Minibinder variants against a Methylovulum gamma-glutamylcyclotransferase

Target sequence: MFMSEFLFVYGSLRADSGSPMAQMLAEVAVYQGHAVMSGRLYEVAGYPGAVESADPAETVHGELYRIVDPSVLLAILDQYEECSAEFAAPQEYIRKRLTVRLAGGSLLRAWCYVYQWEVEGLQRIVSGDYLGYR

Starting binder sequence: MSEREERRERRRERRRERWERGIRRGMNRGQLRRAIVLLGRVLPKLPDDDDEATEALRDIYEITVESLEALS

Co-folded model of the target and the binder:
């Protein structure tokens, strides 16, 4: 059975960011809509980091994409995000699957680049929405 | 030329070396071909001036091409 794979993005990969990465994603994946993950969002150094949270009141806003060619796109993104084994551990981000909720209430499993470094001392973005923060 | 600029270039060169190893270890011939098609389609559409993300994707593209050539 063919299984679709999804990518959840909450930072510079988001559509209205205007970044080259967002432009690339629009060319090679299919936008599915706005979504949220259970997590907290932080300002790192001009770019955001999201960590997972078990608290359902804590959310991170983002966008969901269906990946057309997962083995190729994820390999490229892993290098771009410096998540491969060749980069010193711990890497700043790790790619993992997590549950996201779409506006209609649907739950999907999606790939996400989750922040791994310490967040103590970083400014929390309480809204969970990076585009509104900038 | 400043010593700071030289250190930045060495860091960028070390990143490219890591990308080269990661791409060659992690992508087979078919994935390399598809990545070349994907990036080759996308890169001309991206901003061309001094954008760090565009530069990174261009570097990854070049390494992908070199990696496929090395398999032939």
């Amino acid at each position: 059975m063919f299984m679709s794979e999804f990518l959840f993005v909450y930072g510079s990969l988001r559509a209205d960011s205007g970044s080259p990465m967002a432009q690339m994603l629009a060319e090679v994946a299919v936008y599915q809509g706005h979504a949220v993950m259970s997590g907290r969002l932080y300002e790192v150094a001009g770019y955001p980091g999201a960590v997972e949270s078990a608290d359902p009141a804590e959310t991170v806003h983002g966008e969901l994409y269906r990946i057309v060619d997962p083995s190729v796109l994820l390999a490229i993104l892993d290098q771009y995000e410096e998540c491969s084994a060749e980069f010193a551990a711990p890497q700043e981000y790790i790619r993992k699957r997590l549950t996201v909720r779409l506006a209609g209430g649907s739950l999907l499993r999606a790939w996400c680049y989750v922040y791994q470094w310490e967040v103590e001392g970083l400014q929390r973005i309480v809204s969970g929405d990076y585009l509104g923060y900038r | 030329m400043s010593e700071r600029e030289e250190r930045r270039e060495r860091r960028r060169e070390r990143r490219r070396e890591r990308w080269e190893r990661g791409i060659r270890r992690g992508m087979n011939r078919g994935q390399l071909r598809r990545a070349i098609v994907l990036l080759g389609r996308v890169l001309p559409k991206l901003p061309d001036d001094d954008d760090e993300a565009t530069e990174a994707l261009r570097d990854i593209y070049e390494i992908t091409v070199e990696s496929l050539e090395a398999l032939s």

The site on the enzyme comprised two helical stretches, Pro20 to Val28 and Ser71 to Tyr80, and nearby loop residues. In the starting complex, binder helix 1 lay against target Gln79, Glu86 and Phe87. Helix 2 covered hydrophobic Met24, Val28, Val72 and Ile76, flanked by acidic Glu27 and Asp69. The following loop and helix 3 reached Pro20, Met21 and Tyr80. Nothing was measured in the lab; the structures and the effects of substitutions were all computed.

Substituted positions belong to the binder and their contact partners to the target. Each variant was compared with the parent sequence, the best design up to that point.

1. The first variant combined Met27Ile, Gln31Ser and Ala53Leu. Met27 had rested on target Ala75, Gln31 had hydrogen-bonded to the Ser71 backbone, and Ala53 had sat against Pro20, Met21 and Tyr80. The variant was predicted to bind far more weakly and had no reliable placement. Leucine may have been too bulky for the space around Ala53, though the other substitutions could also have been responsible.

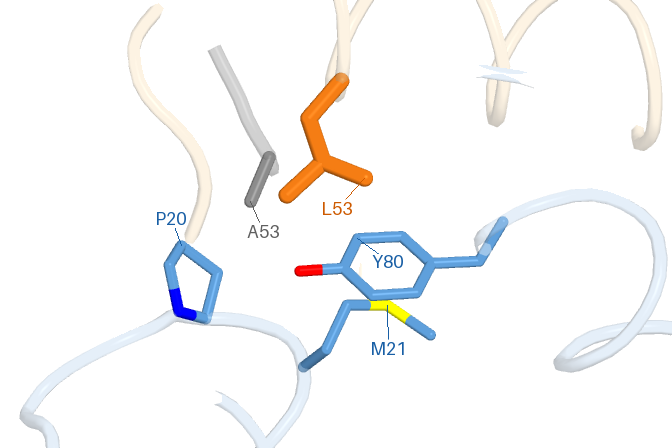
Ala53Leu beside target Pro20, Met21 and Tyr80, with the old side chain gray, the new one orange and target residues blue. The close-ups each come from a single predicted structure, whose polar contacts are dashed; the text goes by what most predictions agree on, which may be fewer bonds.

2. Next came Arg34Lys, Leu38Gly and Ala56Arg. Arg34 had formed a salt bridge with target Asp69, hydrogen-bonded to Ser71 and touched Val72. Leu38 had covered Val28 and Ile76, and Ala56 had met Tyr80. The set was computed to be strongly unfavorable. Lys34 kept the salt bridge but lost Ser71, Gly38 only grazed Val28, and binder Leu39 left Ile76. Arg56 gained a Glu82 salt bridge and a hydrogen bond to the Tyr80 backbone, which apparently could not offset the lost hydrophobic packing.

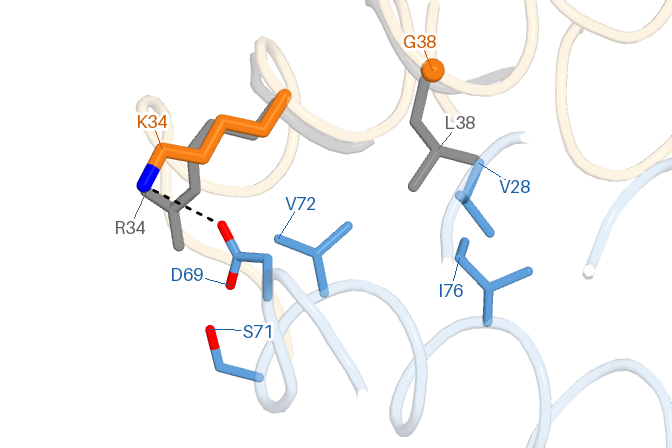
Arg34Lys and Leu38Gly with target Val28, Asp69, Ser71, Val72 and Ile76.

3. Arg18Met was combined with Leu38Phe and Leu39Glu. Arg18 had lain against target Glu86 and Phe87, bonding to the Glu86 backbone, while both leucines had touched Ile76. These substitutions were predicted to destabilize the complex severely, and its geometry became uncertain. Placing a carboxylate against a hydrophobic residue was one plausible cost, and crowding by the phenyl ring another.

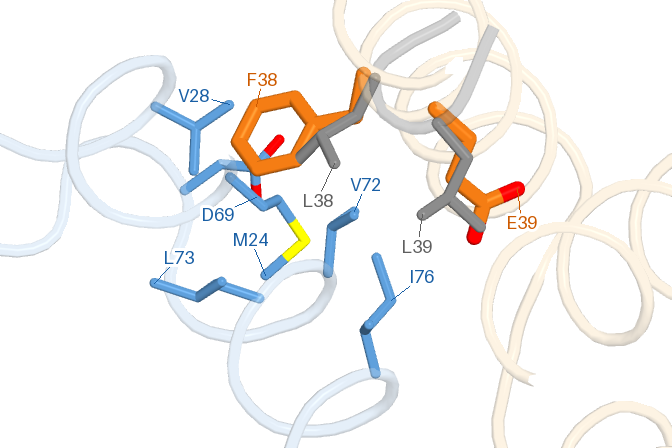
Leu38Phe and Leu39Glu near target Met24, Val28, Val72 and Ile76.

4. This variant carried Arg15Glu, Asp51Gln and Ala53Gln. Arg15 had touched target Phe87, Asp51 had touched Pro20, and Ala53 had adjoined Pro20, Met21 and Tyr80. Weaker binding was predicted. Gln53 kept those neighbors and bonded to the Met21 backbone, but Gln51 held no lasting contact. Glu15 lay close to target Glu82, so repulsion between like charges probably contributed.

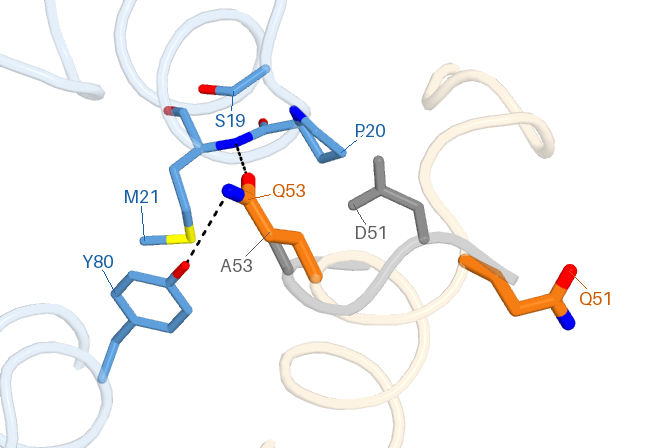
Ala53Gln and Asp51Gln with target Ser19, Pro20, Met21 and Tyr80.

5. Arg18Pro, Leu46Pro and Ile60Val were made together. Arg18 had contacted target Glu86 and Phe87, Leu46 had covered Pro20 and Gln23, and Ile60 had spanned Gln79 and Tyr80. The combination was computed to be unfavorable. Pro18 retained its packing without the hydrogen bond, Pro46 lost steady contact, and the shorter Val60 reached only Gln79. Reduced packing was a likely cause, and proline, which lacks a backbone NH, may also have strained helix 1.

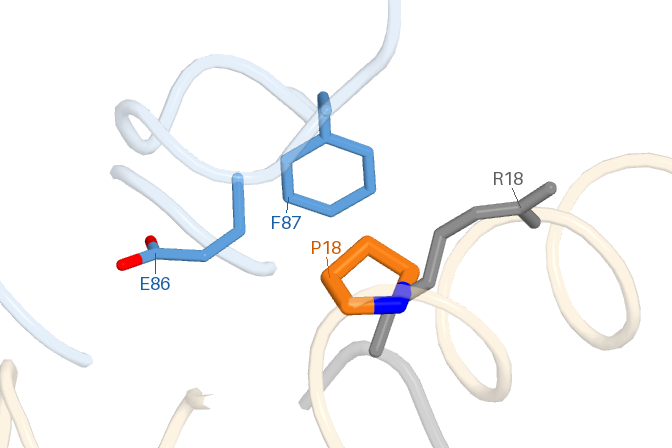
Arg18Pro beside target Glu86 and Phe87.

6. Leu39Ile, Val42Arg and Leu57Ala altered residues that had lain against target Ile76, against Met24 and Glu27, and against Met21 and Met24, respectively. The variant was predicted to bind much more weakly, and no dependable pose emerged. With one neighbor enlarged and charged and another shortened, target Met24 may have lost its hydrophobic cover.

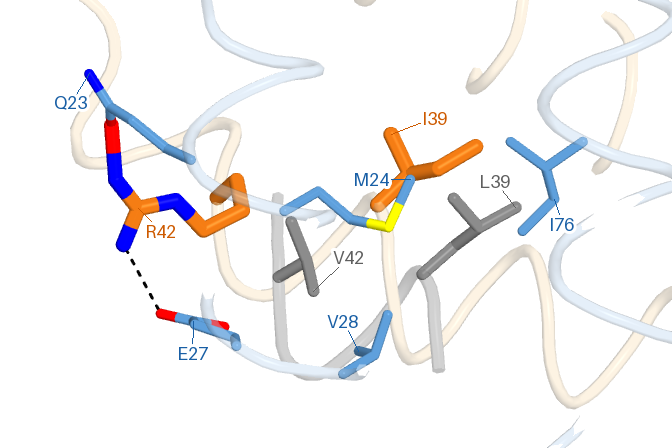
Val42Arg and Leu39Ile near target Met24, Glu27, Val28 and Ile76.

7. Leu39Arg, Arg41Lys and Val42Ile all fell in helix 2. Leu39 had touched target Ile76, Arg41 had hydrogen-bonded to the Glu27 backbone, and Val42 had met Met24 and Glu27. A large destabilization was predicted, with the binder's position left unresolved. Arg39 was the most drastic chemical change, bringing charge to a hydrophobic contact, but its effect was not isolated.

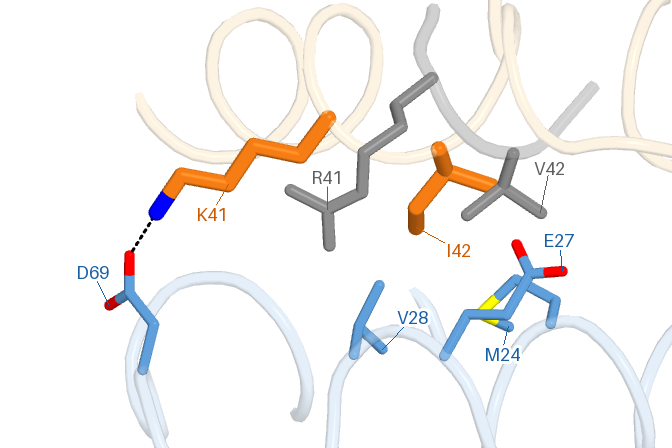
Val42Ile and Arg41Lys with target Met24, Glu27, Val28 and Asp69.

8. The substitutions were Arg18Trp, Leu38Met and Ala53Lys. The original residues had contacted target Glu86 and Phe87, Val28 and Ile76, and Pro20, Met21 and Tyr80, respectively. The result was computed to be highly unfavorable. Trp18 reached Gln79, Ser84 and Phe87, while binder Trp19 lost its Gln79 hydrogen bond and its Phe87 contact. Met38 traded Ile76 for Val72 and Leu73, and Lys53 missed Met21. The new side chains seemed to displace existing contacts as they made their own.

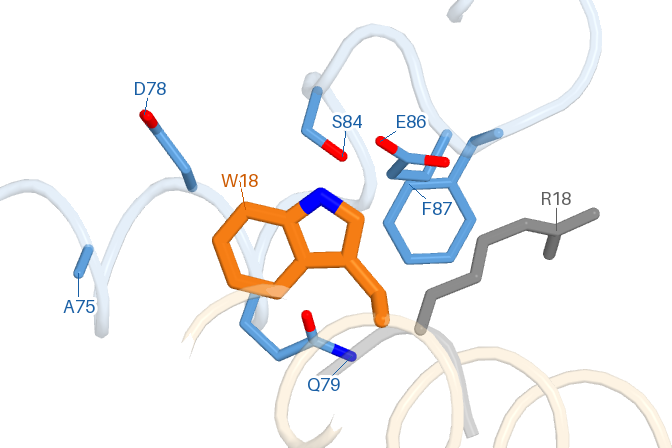
Arg18Trp near target Gln79, Ser84, Glu86 and Phe87, with the old binder laid onto the new pose.

9. Pro47Thr and Asp51Ala changed two loop residues that had touched target Pro20, and Ala56Lys changed a neighbor of Tyr80. This variant was predicted to bind more tightly and became the parent sequence. Thr47 hydrogen-bonded to Gln23 through both backbone and side chain, which proline could not do, while Ala51 only brushed Pro20. Lys56 kept the Tyr80 contact, bonded to its backbone and paired with Glu82. Arg56 had done the same in variant 2, so those contacts alone did not ensure a gain; the new loop hydrogen bonds may have helped.

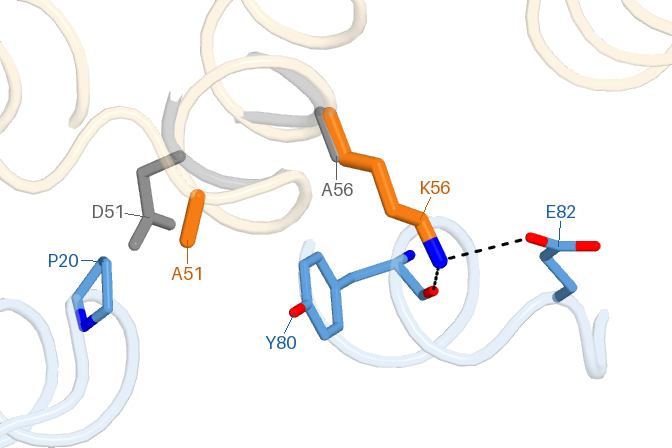
Ala56Lys and Asp51Ala with target Pro20, Tyr80 and Glu82.

10. Arg18Ala, Ala53Gly and Lys56Val were then introduced. In the parent, Arg18 had touched target Glu86 and Phe87, Ala53 had touched Pro20 and Tyr80, and Lys56 had engaged Tyr80 and Glu82. The three were predicted to stabilize the complex and were carried into a new parent sequence. Ala18 kept both neighbors, Gly53 made only faint contact, and Val56 retained Tyr80 packing without the polar bonds. Helix 1 rearranged its contacts: binder Arg11 and Arg15 paired with Glu82, Arg15 bonded to Gln79 and the Tyr80 backbone, and Trp19 lay on Ala75, Ile76 and Gln79. The smaller side chains may have made room for this arrangement.

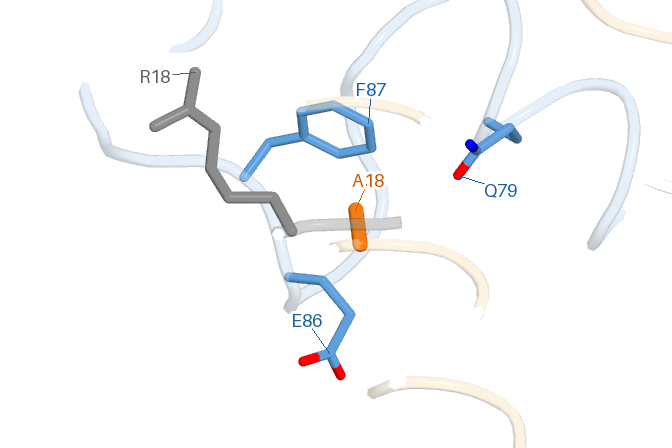
Arg18Ala with target Gln79, Glu86 and Phe87.

11. Arg11Tyr, Arg21Leu and Leu39Phe followed. Arg11 had formed a salt bridge with target Glu82, Arg21 had engaged both the charge and backbone of Glu86, and Leu39 had touched Ile76. Much weaker binding was predicted. Each replacement still touched the same partner, but both salt bridges were gone, as was the bond from binder Arg15 to Tyr80. Packing alone seemed a poor substitute for charge pairing at this acidic loop, although Phe39 may have added to the loss.

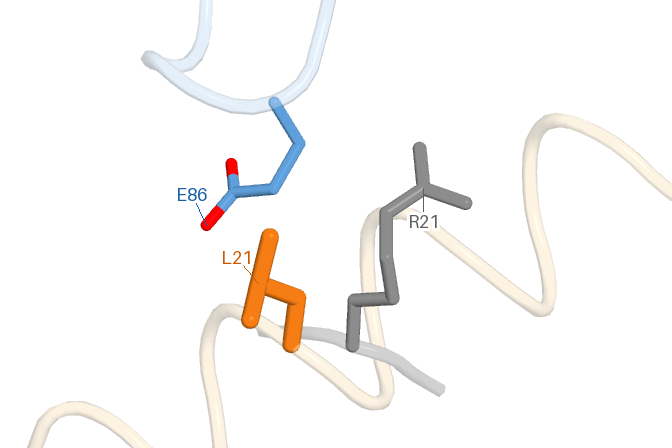
Arg21Leu beside target Glu86.

12. This variant combined Ala18Pro, Arg41Tyr and Val42Ile. Ala18 had sat on target Glu86 and Phe87, Arg41 had bonded to the Glu27 backbone, and Val42 had touched Met24. The changes were computed to be very unfavorable. Locally little was lost: Pro18 kept its neighbors, Tyr41 hydrogen-bonded to Glu27, and Ile42 touched Met24 and Glu27. However, binder Arg15 lost its bonds to Gln79 and Tyr80, and Trp19 returned to its starting contacts, suggesting that the helix 1 arrangement had come undone.

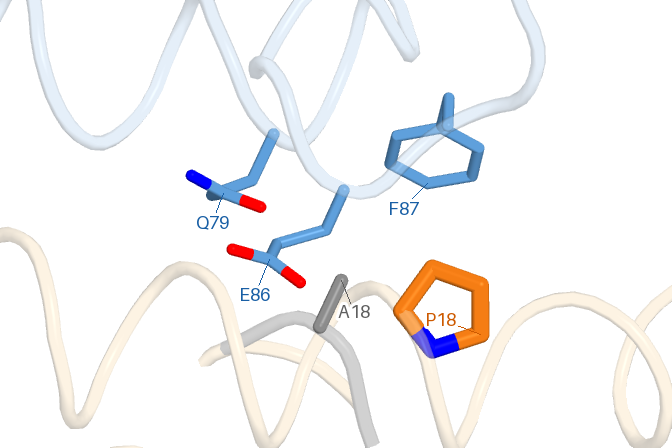
Ala18Pro with target Gln79, Glu86 and Phe87.

13. Arg15His, Trp19Leu and Arg34Asn were applied together. Arg15 had engaged target Gln79, Tyr80, Glu82 and Phe87, Trp19 had covered Ala75, Ile76 and Gln79, and Arg34 had contacted Asp69, Ser71 and Val72. The variant was predicted to destabilize the complex. His15 kept several contacts but held Glu82 by a hydrogen bond instead of a salt bridge. Leu19 made no consistent contact, and Asn34 retained only Val72. The shorter, largely uncharged replacements probably lacked the necessary reach and charge.

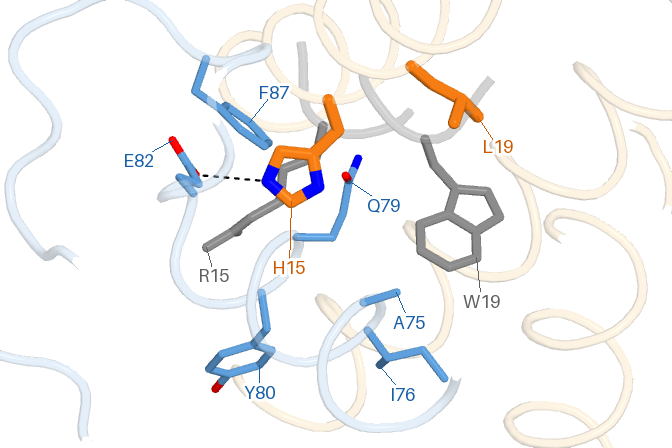
Arg15His and Trp19Leu with target Ala75, Ile76, Gln79, Tyr80, Glu82 and Phe87.

14. Arg25Gln, Leu39Gln and Arg41Pro replaced a salt bridge partner of target Glu86, a neighbor of Ile76 and a hydrogen bond donor to the Glu27 backbone, respectively. Binding was predicted to be far weaker. Gln25 hardly reached Glu86, Gln39 set a polar amide against Met24 and Ile76, and Pro41 lost contact and may have distorted helix 2. Binder Arg15 and Trp19 reverted as in variant 12.

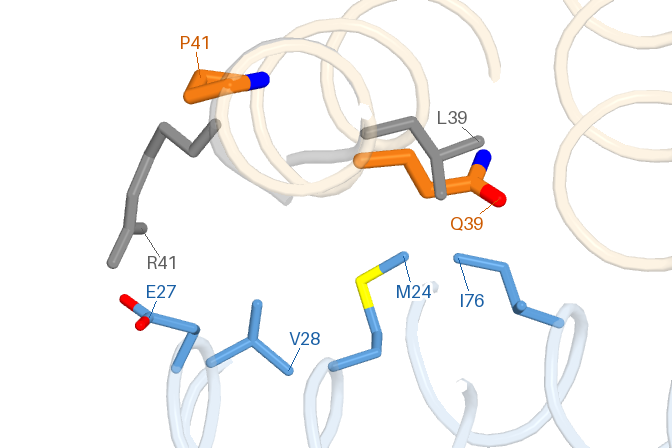
Leu39Gln and Arg41Pro with target Met24, Glu27, Val28 and Ile76.

15. The next set was Ala18Asn, Ala35Gly and Leu39Ala. Ala18 had touched target Glu86 and Phe87, Ala35 had grazed Val72, and Leu39 had rested on Ile76. It was computed to be strongly unfavorable. Asn18 lost Phe87, Gly35 still only grazed Val72, and Ala39 no longer held Ile76. Lost hydrophobic contact probably mattered, and both asparagine and glycine support helices less well than alanine.

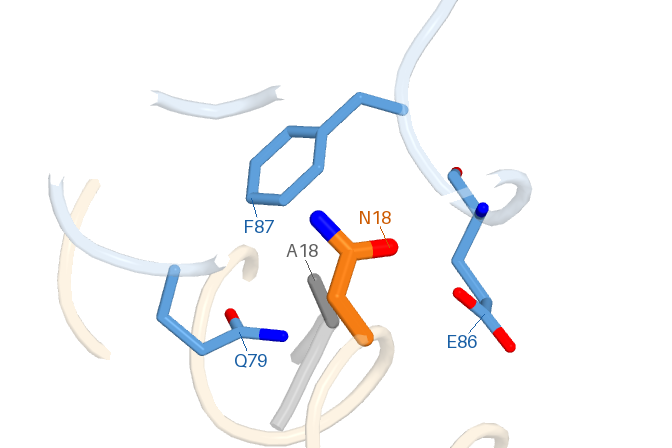
Ala18Asn with target Gln79, Glu86 and Phe87.

16. Arg11Gln, Arg14Gln and Arg41Leu each replaced an arginine. Arg11 had paired with target Glu82, Arg14 had brushed Phe87, and Arg41 had bonded to the Glu27 backbone. The complex was predicted to be greatly destabilized. None of the replacements held a stable contact, and binder Arg15 again lost its bonds to Gln79 and Tyr80. Removing positive charge opposite an acidic surface was a likely cause.

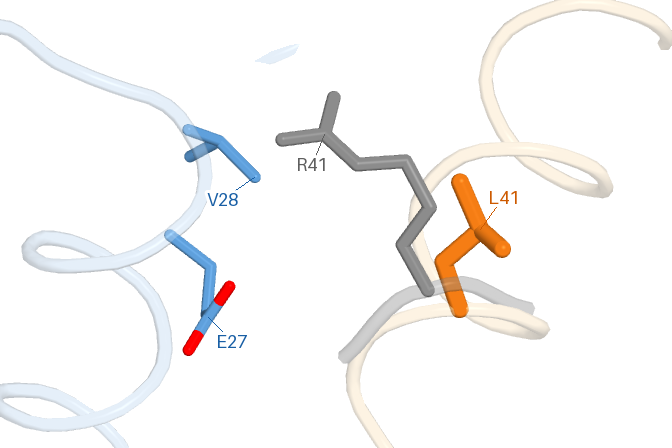
Arg41Leu near target Glu27 and Val28.

Variant 10 was the best design overall. It differed from the start by Arg18Ala, Pro47Thr, Asp51Ala, Ala53Gly and Ala56Val, and was predicted to bind far more tightly, with a confidently modelled interface.

Final binder sequence: MSEREERRERRRERRREAWERGIRRGMNRGQLRRAIVLLGRVLPKLTDDDAEGTEVLRDIYEITVESLEALS

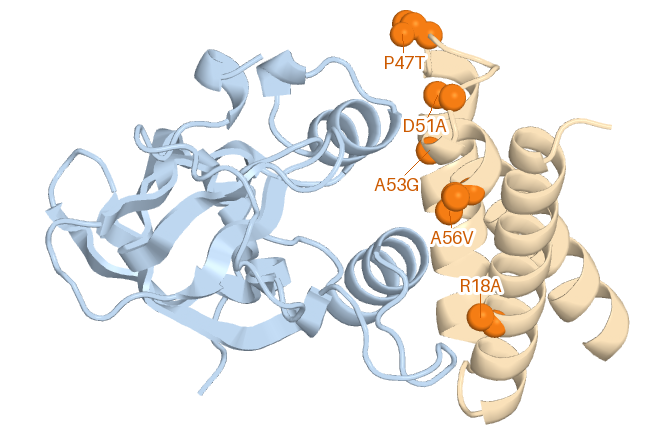
The final complex, with the target pale blue, the binder pale orange and side chains that differ from the start as orange spheres.

Because substitutions always came in threes, the preferences at single positions remained inferences. The predictions favored a hydrophobic center, with binder Leu38, Leu39, Val42 and Leu57 covering target Met21, Met24, Val28 and Ile76, supported by Trp19 and Ile60 near Ile76 and Gln79. Every variant that changed Leu38, Leu39 or Val42 fared far worse, even when the replacement was hydrophobic.

Around that center, they favored long, positive binder side chains: Arg11 and Arg15 for target Glu82, Arg21 and Arg25 for Glu86, Arg34 for Asp69, and Arg41 and Lys45 at Glu27. They also favored alanine at binder position 18, small residues at 51 and 53, valine at 56 against target Tyr80, and threonine at 47 to hydrogen-bond with target Gln23. They disfavored bulk at positions 18 and 53, polar or charged groups in the hydrophobic center, proline within the helices, and neutral or acidic replacements for the arginines facing the target's carboxylates.